Student: What surface of the target does this nanobody cover?

Tutor: The target is a carrier domain-containing protein from Myxococcus. The nanobody covers a helical face with exposed hydrophobic side chains, bordered by charged residues and loops. Structures and outcomes here are computed, with each substitution judged from a predicted complex rather than by experiment.

Student: Here are the sequences, numbered sequentially along each chain, without antibody numbering.

Target: MTGDPTFEEKVIAMIAQAVPRRFRKAAITPELSLRKDLGIDSLGVASLLFRLEETFGVALDELASDVDLGRLHTVRDAIDMSRRLVEQARAAGPRAESA

Starting nanobody: QVQLVESGGGLVQAGGSLRLSCTASGRTSRIYIVAWFRQAPGKEREFLATVLWKTGRTYYMDSVKGRFTISRDKGKNTVYLQMDSLKPEDTAVYYCTAAVKDDEHDYYWGQGTQVTVSS

This is the structural model for those sequences.
Amino acid sequence: MTGDPTFEEKVIAMIAQAVPRRFRKAAITPELSLRKDLGIDSLGVASLLFRLEETFGVALDELASDVDLGRLHTVRDAIDMSRRLVEQARAAGPRAESA
Amino acid sequence: QVQLVESGGGLVQAGGSLRLSCTASGRTSRIYIVAWFRQAPGKEREFLATVLWKTGRTYYMDSVKGRFTISRDKGKNTVYLQMDSLKPEDTAVYYCTAAVKDDEHDYYWGQGTQVTVSS
Repeated sequence: MTGDPTFEEKVIAMIAQAVPRRFRKAAITPELSLRKDLGIDSLGVASLLFRLEETFGVALDELASDVDLGRLHTVRDAIDMSRRLVEQARAAGPRAESA
Repeated sequence: QVQLVESGGGLVQAGGSLRLSCTASGRTSRIYIVAWFRQAPGKEREFLATVLWKTGRTYYMDSVKGRFTISRDKGKNTVYLQMDSLKPEDTAVYYCTAAVKDDEHDYYWGQGTQVTVSS
């Protein structure tokens, strides 16, 4: 058991910030439903995109418009989406730090 | 706590435009995101677009991308929804909502403003 949080652990911590108070006692595991188990509605799911930028220091811009939020059902879906978006954002180049 | 007040709704002909406004008051310093939703008769509430309060970065659902533009003016504590090329199926009550950082877990909602698009 390592002491460093994995990518998945960071995403789960990020998701926890969007969980309504009345759902917070639930352990967060990849199979849980974002809506049914965690109470994360459409706005909560949309907010994960912006939280992803803060958590991983990336800018999603146009990449966020390609995300089908209606297909995000589980915590695993959110982890998979987060991994793809972060990888794509880093491949597209960071903000203009070279200037 | 934050209060949100929508305005700018009304009756408009198909093909026309409207600009909705949502003005925030109260403890607005911790607003994280603001979004627009709508609810048409007999349908569930639909998320449309959102803006990150701090940076102005936006996200749009495909159903409105290219026709609707969300923006914000921090100086006026106001978020706008510019709606162009309106269609009868855009008829709905439009709601502004805000999420507050650190807190939590409830969203603040306006009372809604009616938009009616006639043929």

What happens with Y32I in CDR1 and R57S in CDR2?

Tutor: Predicted affinity falls, and no reliable pose emerges. Binder Tyr32 originally lies against target Arg51 and Glu54, while binder Arg57 forms salt bridges with target Glu53 and Asp61. The shorter replacements probably cannot supply these contacts, though either could be responsible.

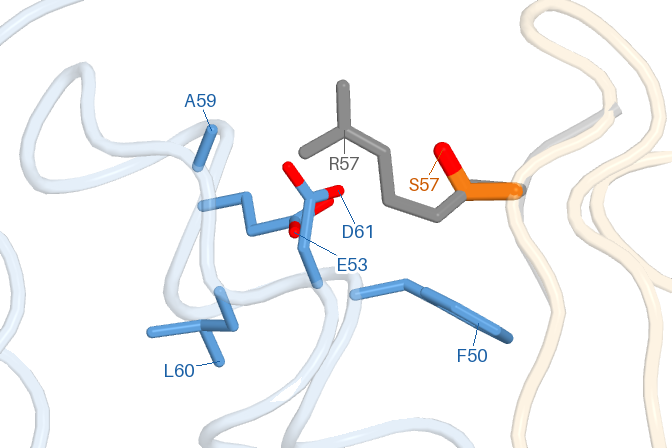
R57S on the earlier pose near target Phe50, Glu53 and Asp61, with the old side chain gray, the new one orange and target residues blue. In every panel, a dashed line is a polar contact in that particular model; the text counts only contacts that most of the models share.

Student: What about I33L in CDR1 with H105N in CDR3?

Tutor: Predicted affinity holds level, so the starting design stays. Leu33 keeps isoleucine's contacts with target Ser47 and Phe50 and adds Leu43, while Asn105 gives up histidine's hold on target Val19, Pro20 and Arg21. The effects may cancel, or both may be small.

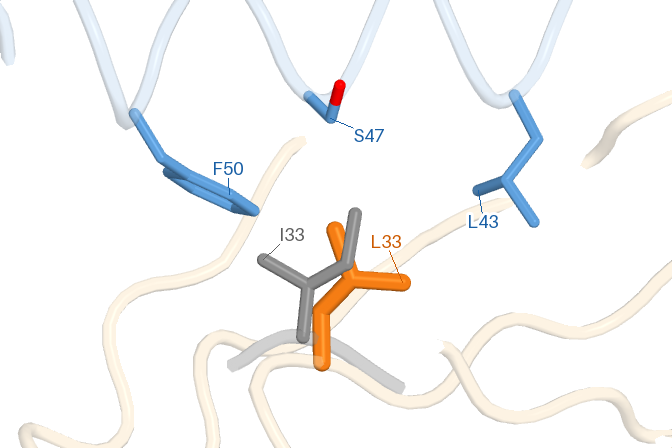
I33L beside target Leu43, Ser47 and Phe50.

Student: And E104L in CDR3?

Tutor: Predicted affinity rises, making this the best design so far. The glutamate only grazes target Arg21, whereas leucine rests against target Arg51, whose long stem offers nonpolar surface. Binder Ala35 and Phe47 also gain contact with target Leu43, so the benefit may involve a wider resettling.

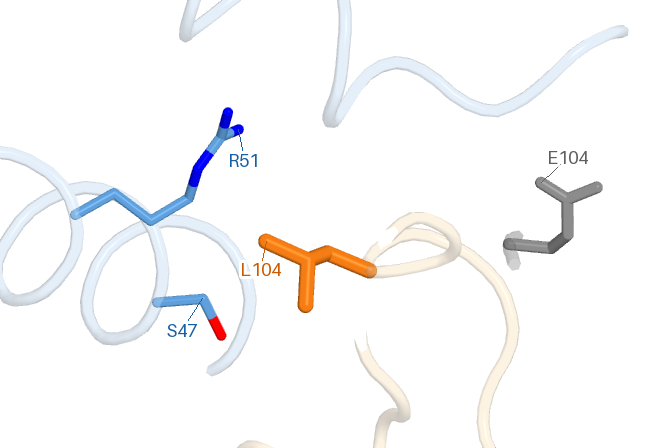
E104L near target Ser47 and Arg51, with the old binder overlaid on the new pose.

Student: With Leu104 kept, what does Y59M do in CDR2?

Tutor: Predicted affinity is essentially unchanged, and tyrosine stays. It hydrogen-bonds to the backbone of target Val67 and Leu69. Methionine loses those bonds but nestles among target Ala46, Leu49, Phe50, Ala64 and Leu69, which may compensate.

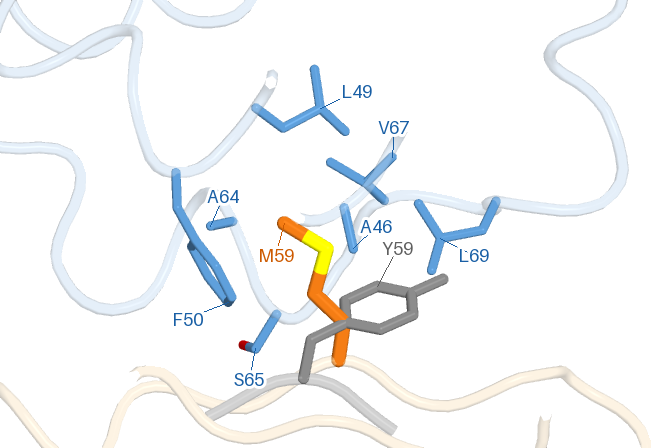
Y59M among target Ala46, Leu49, Phe50, Val67 and Leu69.

Student: Suppose the acid returns in shorter form, as L104D?

Tutor: That is predicted to destabilize the complex. Aspartate trades leucine's contact with target Arg51 for a salt bridge and backbone hydrogen bond to target Arg21, while binder Tyr107 loses its bond to target Asp41. Both acids trail leucine, suggesting that nonpolar contact is worth more here than charge pairing.

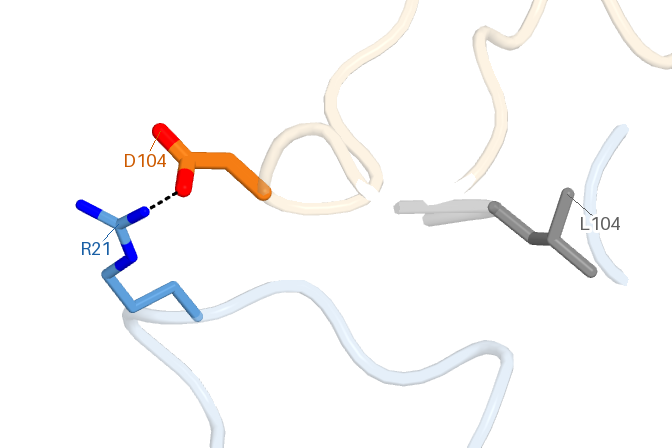
L104D near target Arg21, with the old binder overlaid on the new pose.

Student: How does I33L fare alongside Y107F in CDR3?

Tutor: This candidate's predicted affinity falls. Leu33 retains only target Ser47, losing Leu43 and Phe50. Phe107 still touches target Leu43 but lacks the hydroxyl, and tyrosine's hydrogen bonds to target Asp41 and the Gly44 backbone disappear. Either loss could matter.

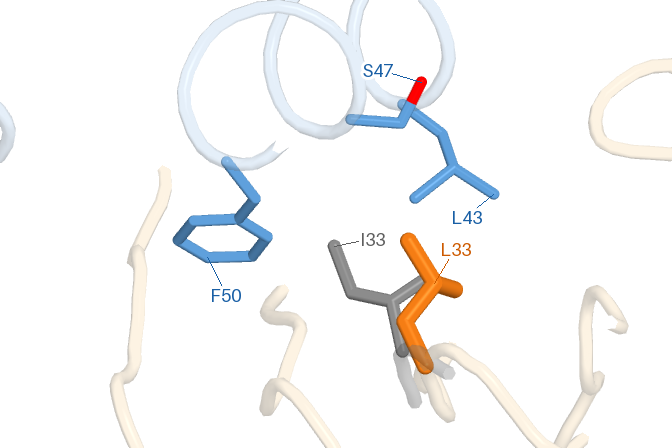
I33L with target Leu43, Ser47 and Phe50.

Student: What of Y32H together with T58Q in CDR2?

Tutor: The pair is predicted to destabilize the complex. Binder Tyr32 leans on target Arg51, but histidine merely brushes target Glu54. Binder Thr58 is hardly engaged and glutamine finds no lasting partner, so position 32 seems the likelier cause.

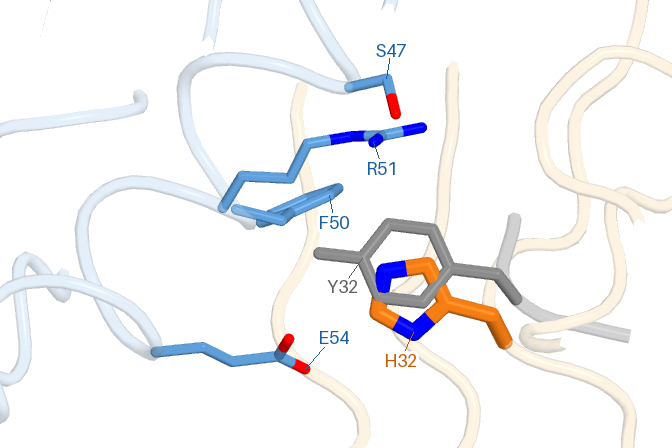
Y32H near target Phe50, Arg51 and Glu54.

Student: And Y59F?

Tutor: Predicted affinity stays about the same, so tyrosine remains. Like methionine, phenylalanine exchanges the backbone hydrogen bonds for contact with target Ala46, Leu49, Phe50, Ala64 and Leu69. Hydrophobic bulk appears sufficient here.

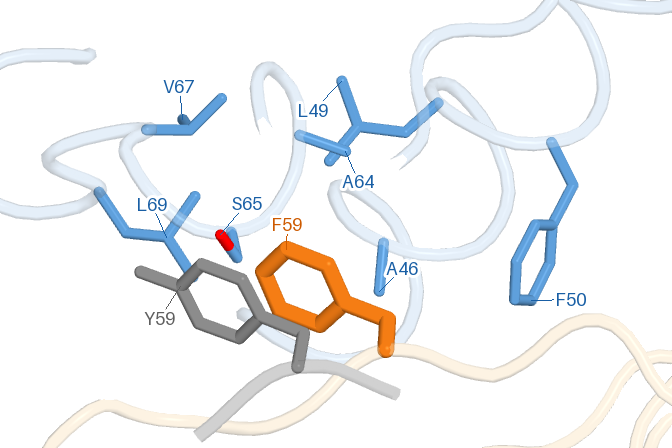
Y59F among target Ala46, Leu49, Phe50, Val67 and Leu69.

Student: What does Y32H do alone?

Tutor: Predicted affinity falls, with no need for T58Q. Histidine loses the contact with target Arg51 and only skims target Ser47. Tyrosine's larger ring probably lies better against the arginine.

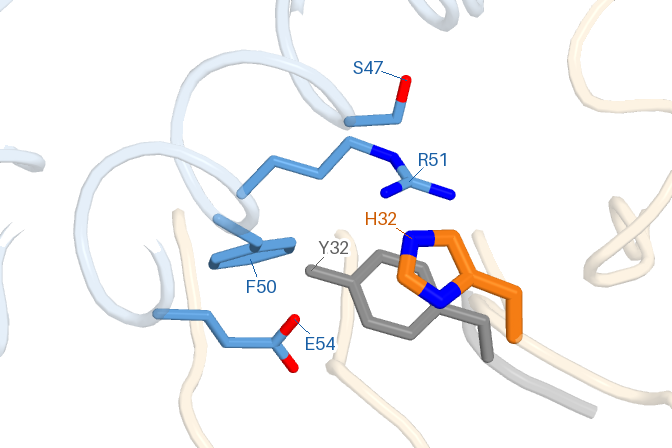
Y32H beside target Ser47, Arg51 and Glu54.

Student: What about H105G in CDR3?

Tutor: It is predicted to stabilize the complex and becomes the best design so far. Histidine touches target Ala18, Val19 and Pro20; glycine instead makes a backbone-to-backbone hydrogen bond with target Gln17, and binder Asp106 gains contact with target Pro20. Having no side chain may let the loop settle closer.

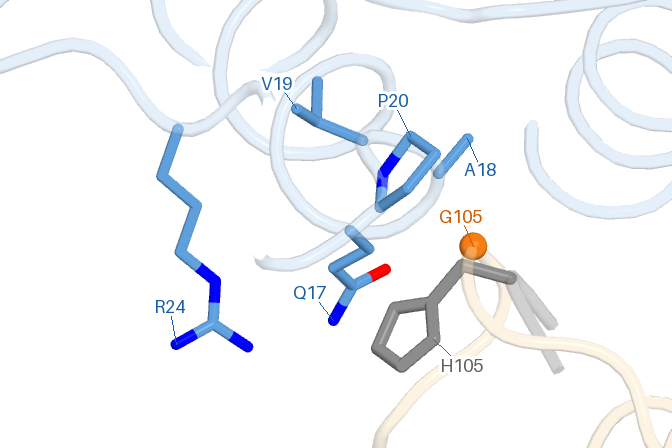
H105G beside target Gln17, Ala18, Val19 and Pro20.

Student: With Gly105 carried forward, how do T97F and Y107I in CDR3 fare?

Tutor: Predicted affinity falls sharply, and the pose becomes uncertain. Binder Thr97 just reaches target Leu43, while binder Tyr107 lies against it and hydrogen-bonds to target Asp41 and Gly44. Isoleucine cannot form those side-chain bonds and phenylalanine may crowd the site, but neither explanation is isolated here.

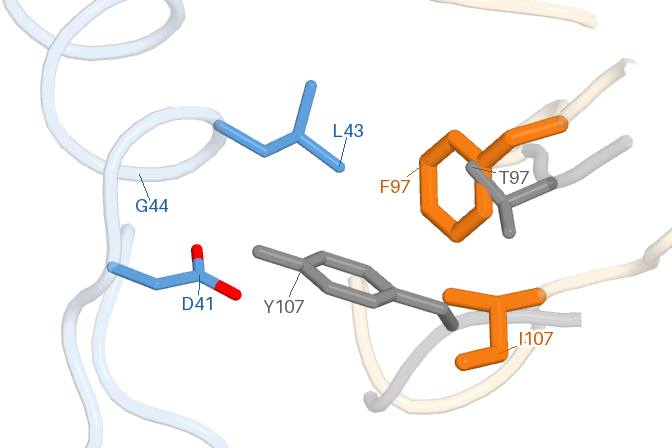
T97F and Y107I near target Asp41, Leu43 and Gly44.

Student: And G105F?

Tutor: It is predicted to destabilize the complex greatly. The ring touches target Val19 and Arg21, but glycine's bond to target Gln17 disappears. Binder Thr50 and Arg57 also lose target Phe50, and binder Asp62 approaches the like-charged target Asp68. Bulk here seems to displace the wider interface.

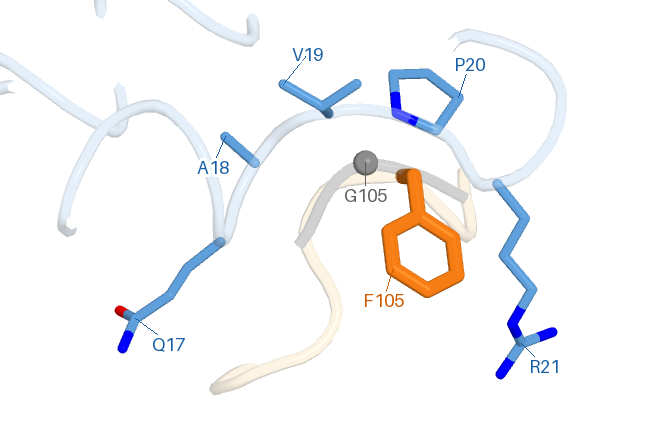
G105F near target Gln17, Val19 and Arg21.

Student: What does glycine do next door, with D106G?

Tutor: Predicted affinity falls. Binder Asp106 sits against target Pro20 and Arg21, making a salt bridge with the arginine and a hydrogen bond to its backbone. Glycine keeps none of this, so the acid probably anchors the loop.

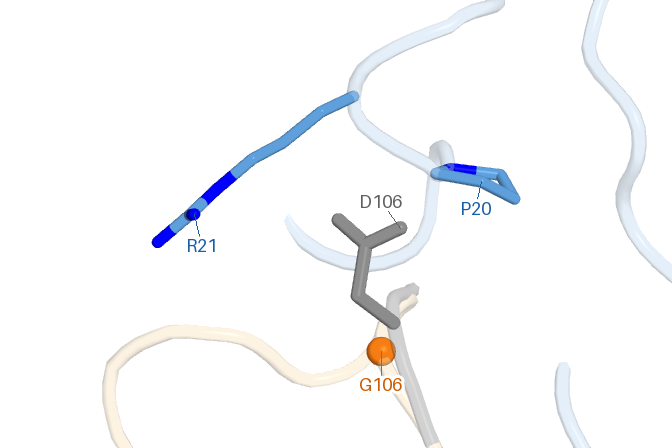
D106G beside target Pro20 and Arg21.

Student: How about D103W, also in CDR3?

Tutor: Predicted affinity barely moves, and aspartate stays. Its salt bridge with target Arg21 gives way to tryptophan lying against target Arg21 and Arg24 and hydrogen-bonding to the target's Val19 backbone. The exchange looks roughly even.

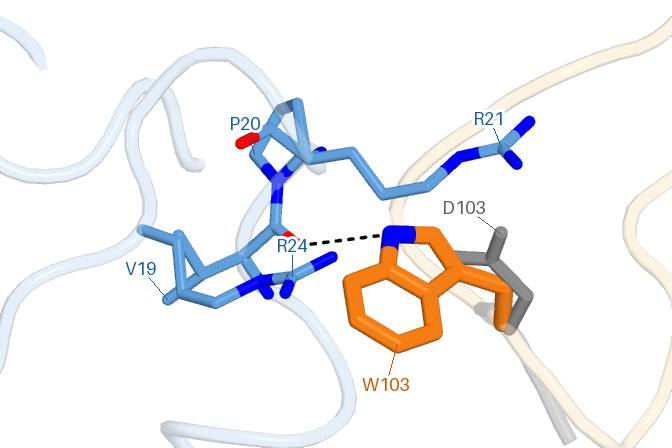
D103W near target Val19, Arg21 and Arg24.

Student: And D103L with L104V?

Tutor: Together they are predicted to destabilize the complex. Leu103 touches target Arg21 without a salt bridge. Binder Leu104, in the best design so far, contacts target Gln17 and Arg51 and shares a backbone hydrogen bond with Gln17; valine scarcely reaches either. Its shortness is a plausible cause, though D103L may contribute.

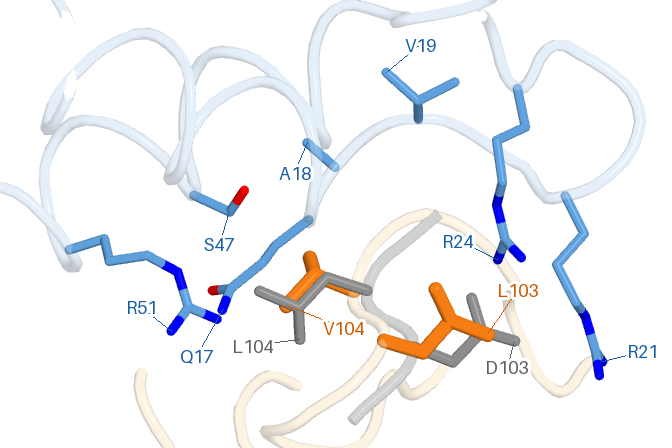
D103L and L104V near target Gln17, Arg21 and Arg51.

Student: What follows from I33V with L52K in CDR2?

Tutor: Predicted affinity rises, and this candidate becomes the best design so far. Val33 keeps target Phe50 but loses Leu43. Lys52 preserves leucine's contact with target Phe50 and adds a salt bridge to target Glu54, while binder Tyr32 gains hydrogen bonds to target Arg51. Lysine's nonpolar stem and charged tip suit this spot, but the credit cannot be divided.

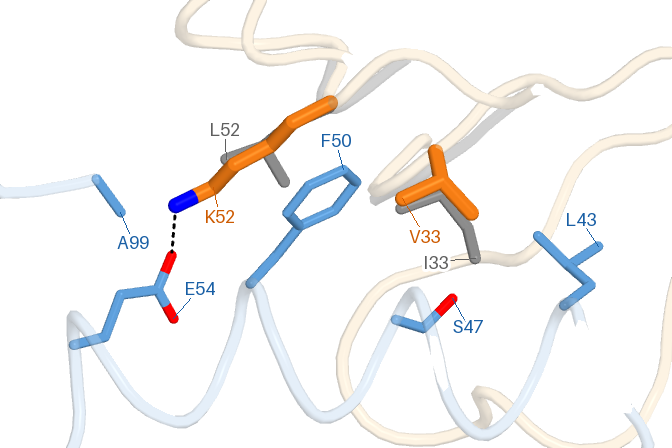
I33V and L52K near target Leu43, Phe50 and Glu54.

Student: Keeping both, what do Y32Q and D106W do?

Tutor: Predicted affinity falls steeply, leaving no dependable pose. Binder Tyr32 touches target Phe50 and hydrogen-bonds to target Arg51 and Glu54, while binder Asp106 pairs with target Arg21. Losing the ring and the charge probably loosens two separate anchors.

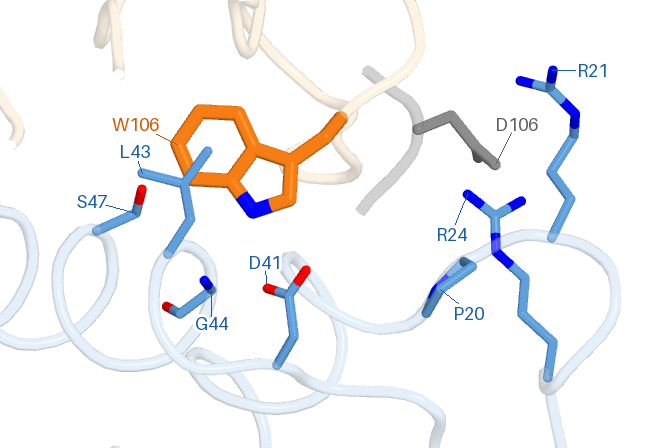
D106W on the earlier pose, near target Pro20, Arg21 and Arg24.

Student: And Y107I alone?

Tutor: It is predicted to destabilize the complex. Isoleucine keeps target Leu43 but loses tyrosine's hydrogen bonds to target Asp41 and Gly44, as phenylalanine does, which suggests the hydroxyl matters. The fall is smaller than with T97F included, although the parent designs differ.

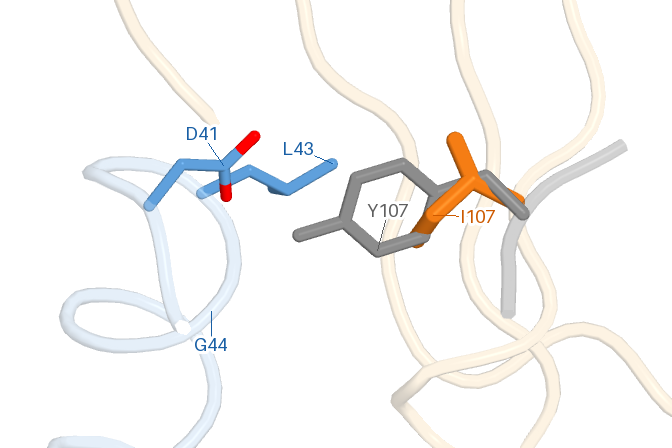
Y107I beside target Asp41, Leu43 and Gly44.

Student: Which design is best overall?

Tutor: The one carrying I33V, L52K, E104L and H105G. Its predicted affinity is far above the starting design's, and its interface is modelled with confidence.

Final nanobody: QVQLVESGGGLVQAGGSLRLSCTASGRTSRIYVVAWFRQAPGKEREFLATVKWKTGRTYYMDSVKGRFTISRDKGKNTVYLQMDSLKPEDTAVYYCTAAVKDDLGDYYWGQGTQVTVSS

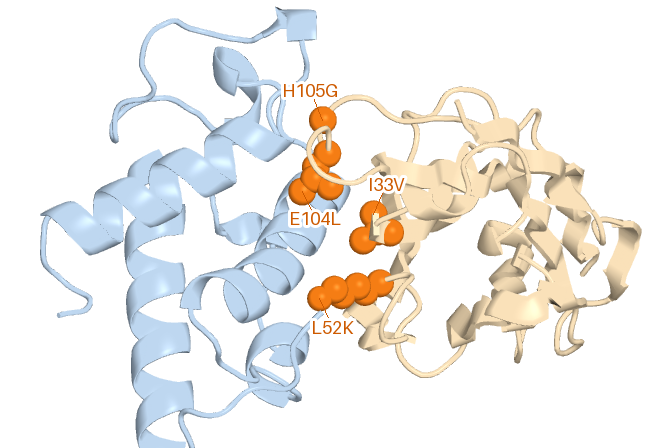
The final complex, with the target pale blue, the binder pale orange and side chains that differ from the start as orange spheres.

Student: So what does this target want from a binder?

Tutor: The predictions favor covering its hydrophobic center and pairing with the charges around it. Target Leu43 meets binder Ala35, Phe37, Phe47, Thr50 and Tyr107. Target Phe50 meets binder Val33, Lys52 and Arg57, the latter two reaching target Glu54, Glu53 and Asp61 with long, positive side chains.

On the binder, they favor tyrosine at 32 against target Arg51, tyrosine at 107 for target Asp41 and Gly44, and aspartate at 106 for target Arg21. Leucine at 104 and glycine at 105 suit the stretch around target Gln17. Position 59 accepts tyrosine, phenylalanine or methionine, and 103 accepts aspartate or tryptophan.

The predictions argue against acids at 104, bulky rings at 105, and giving up either anchoring tyrosine or the charge at 106.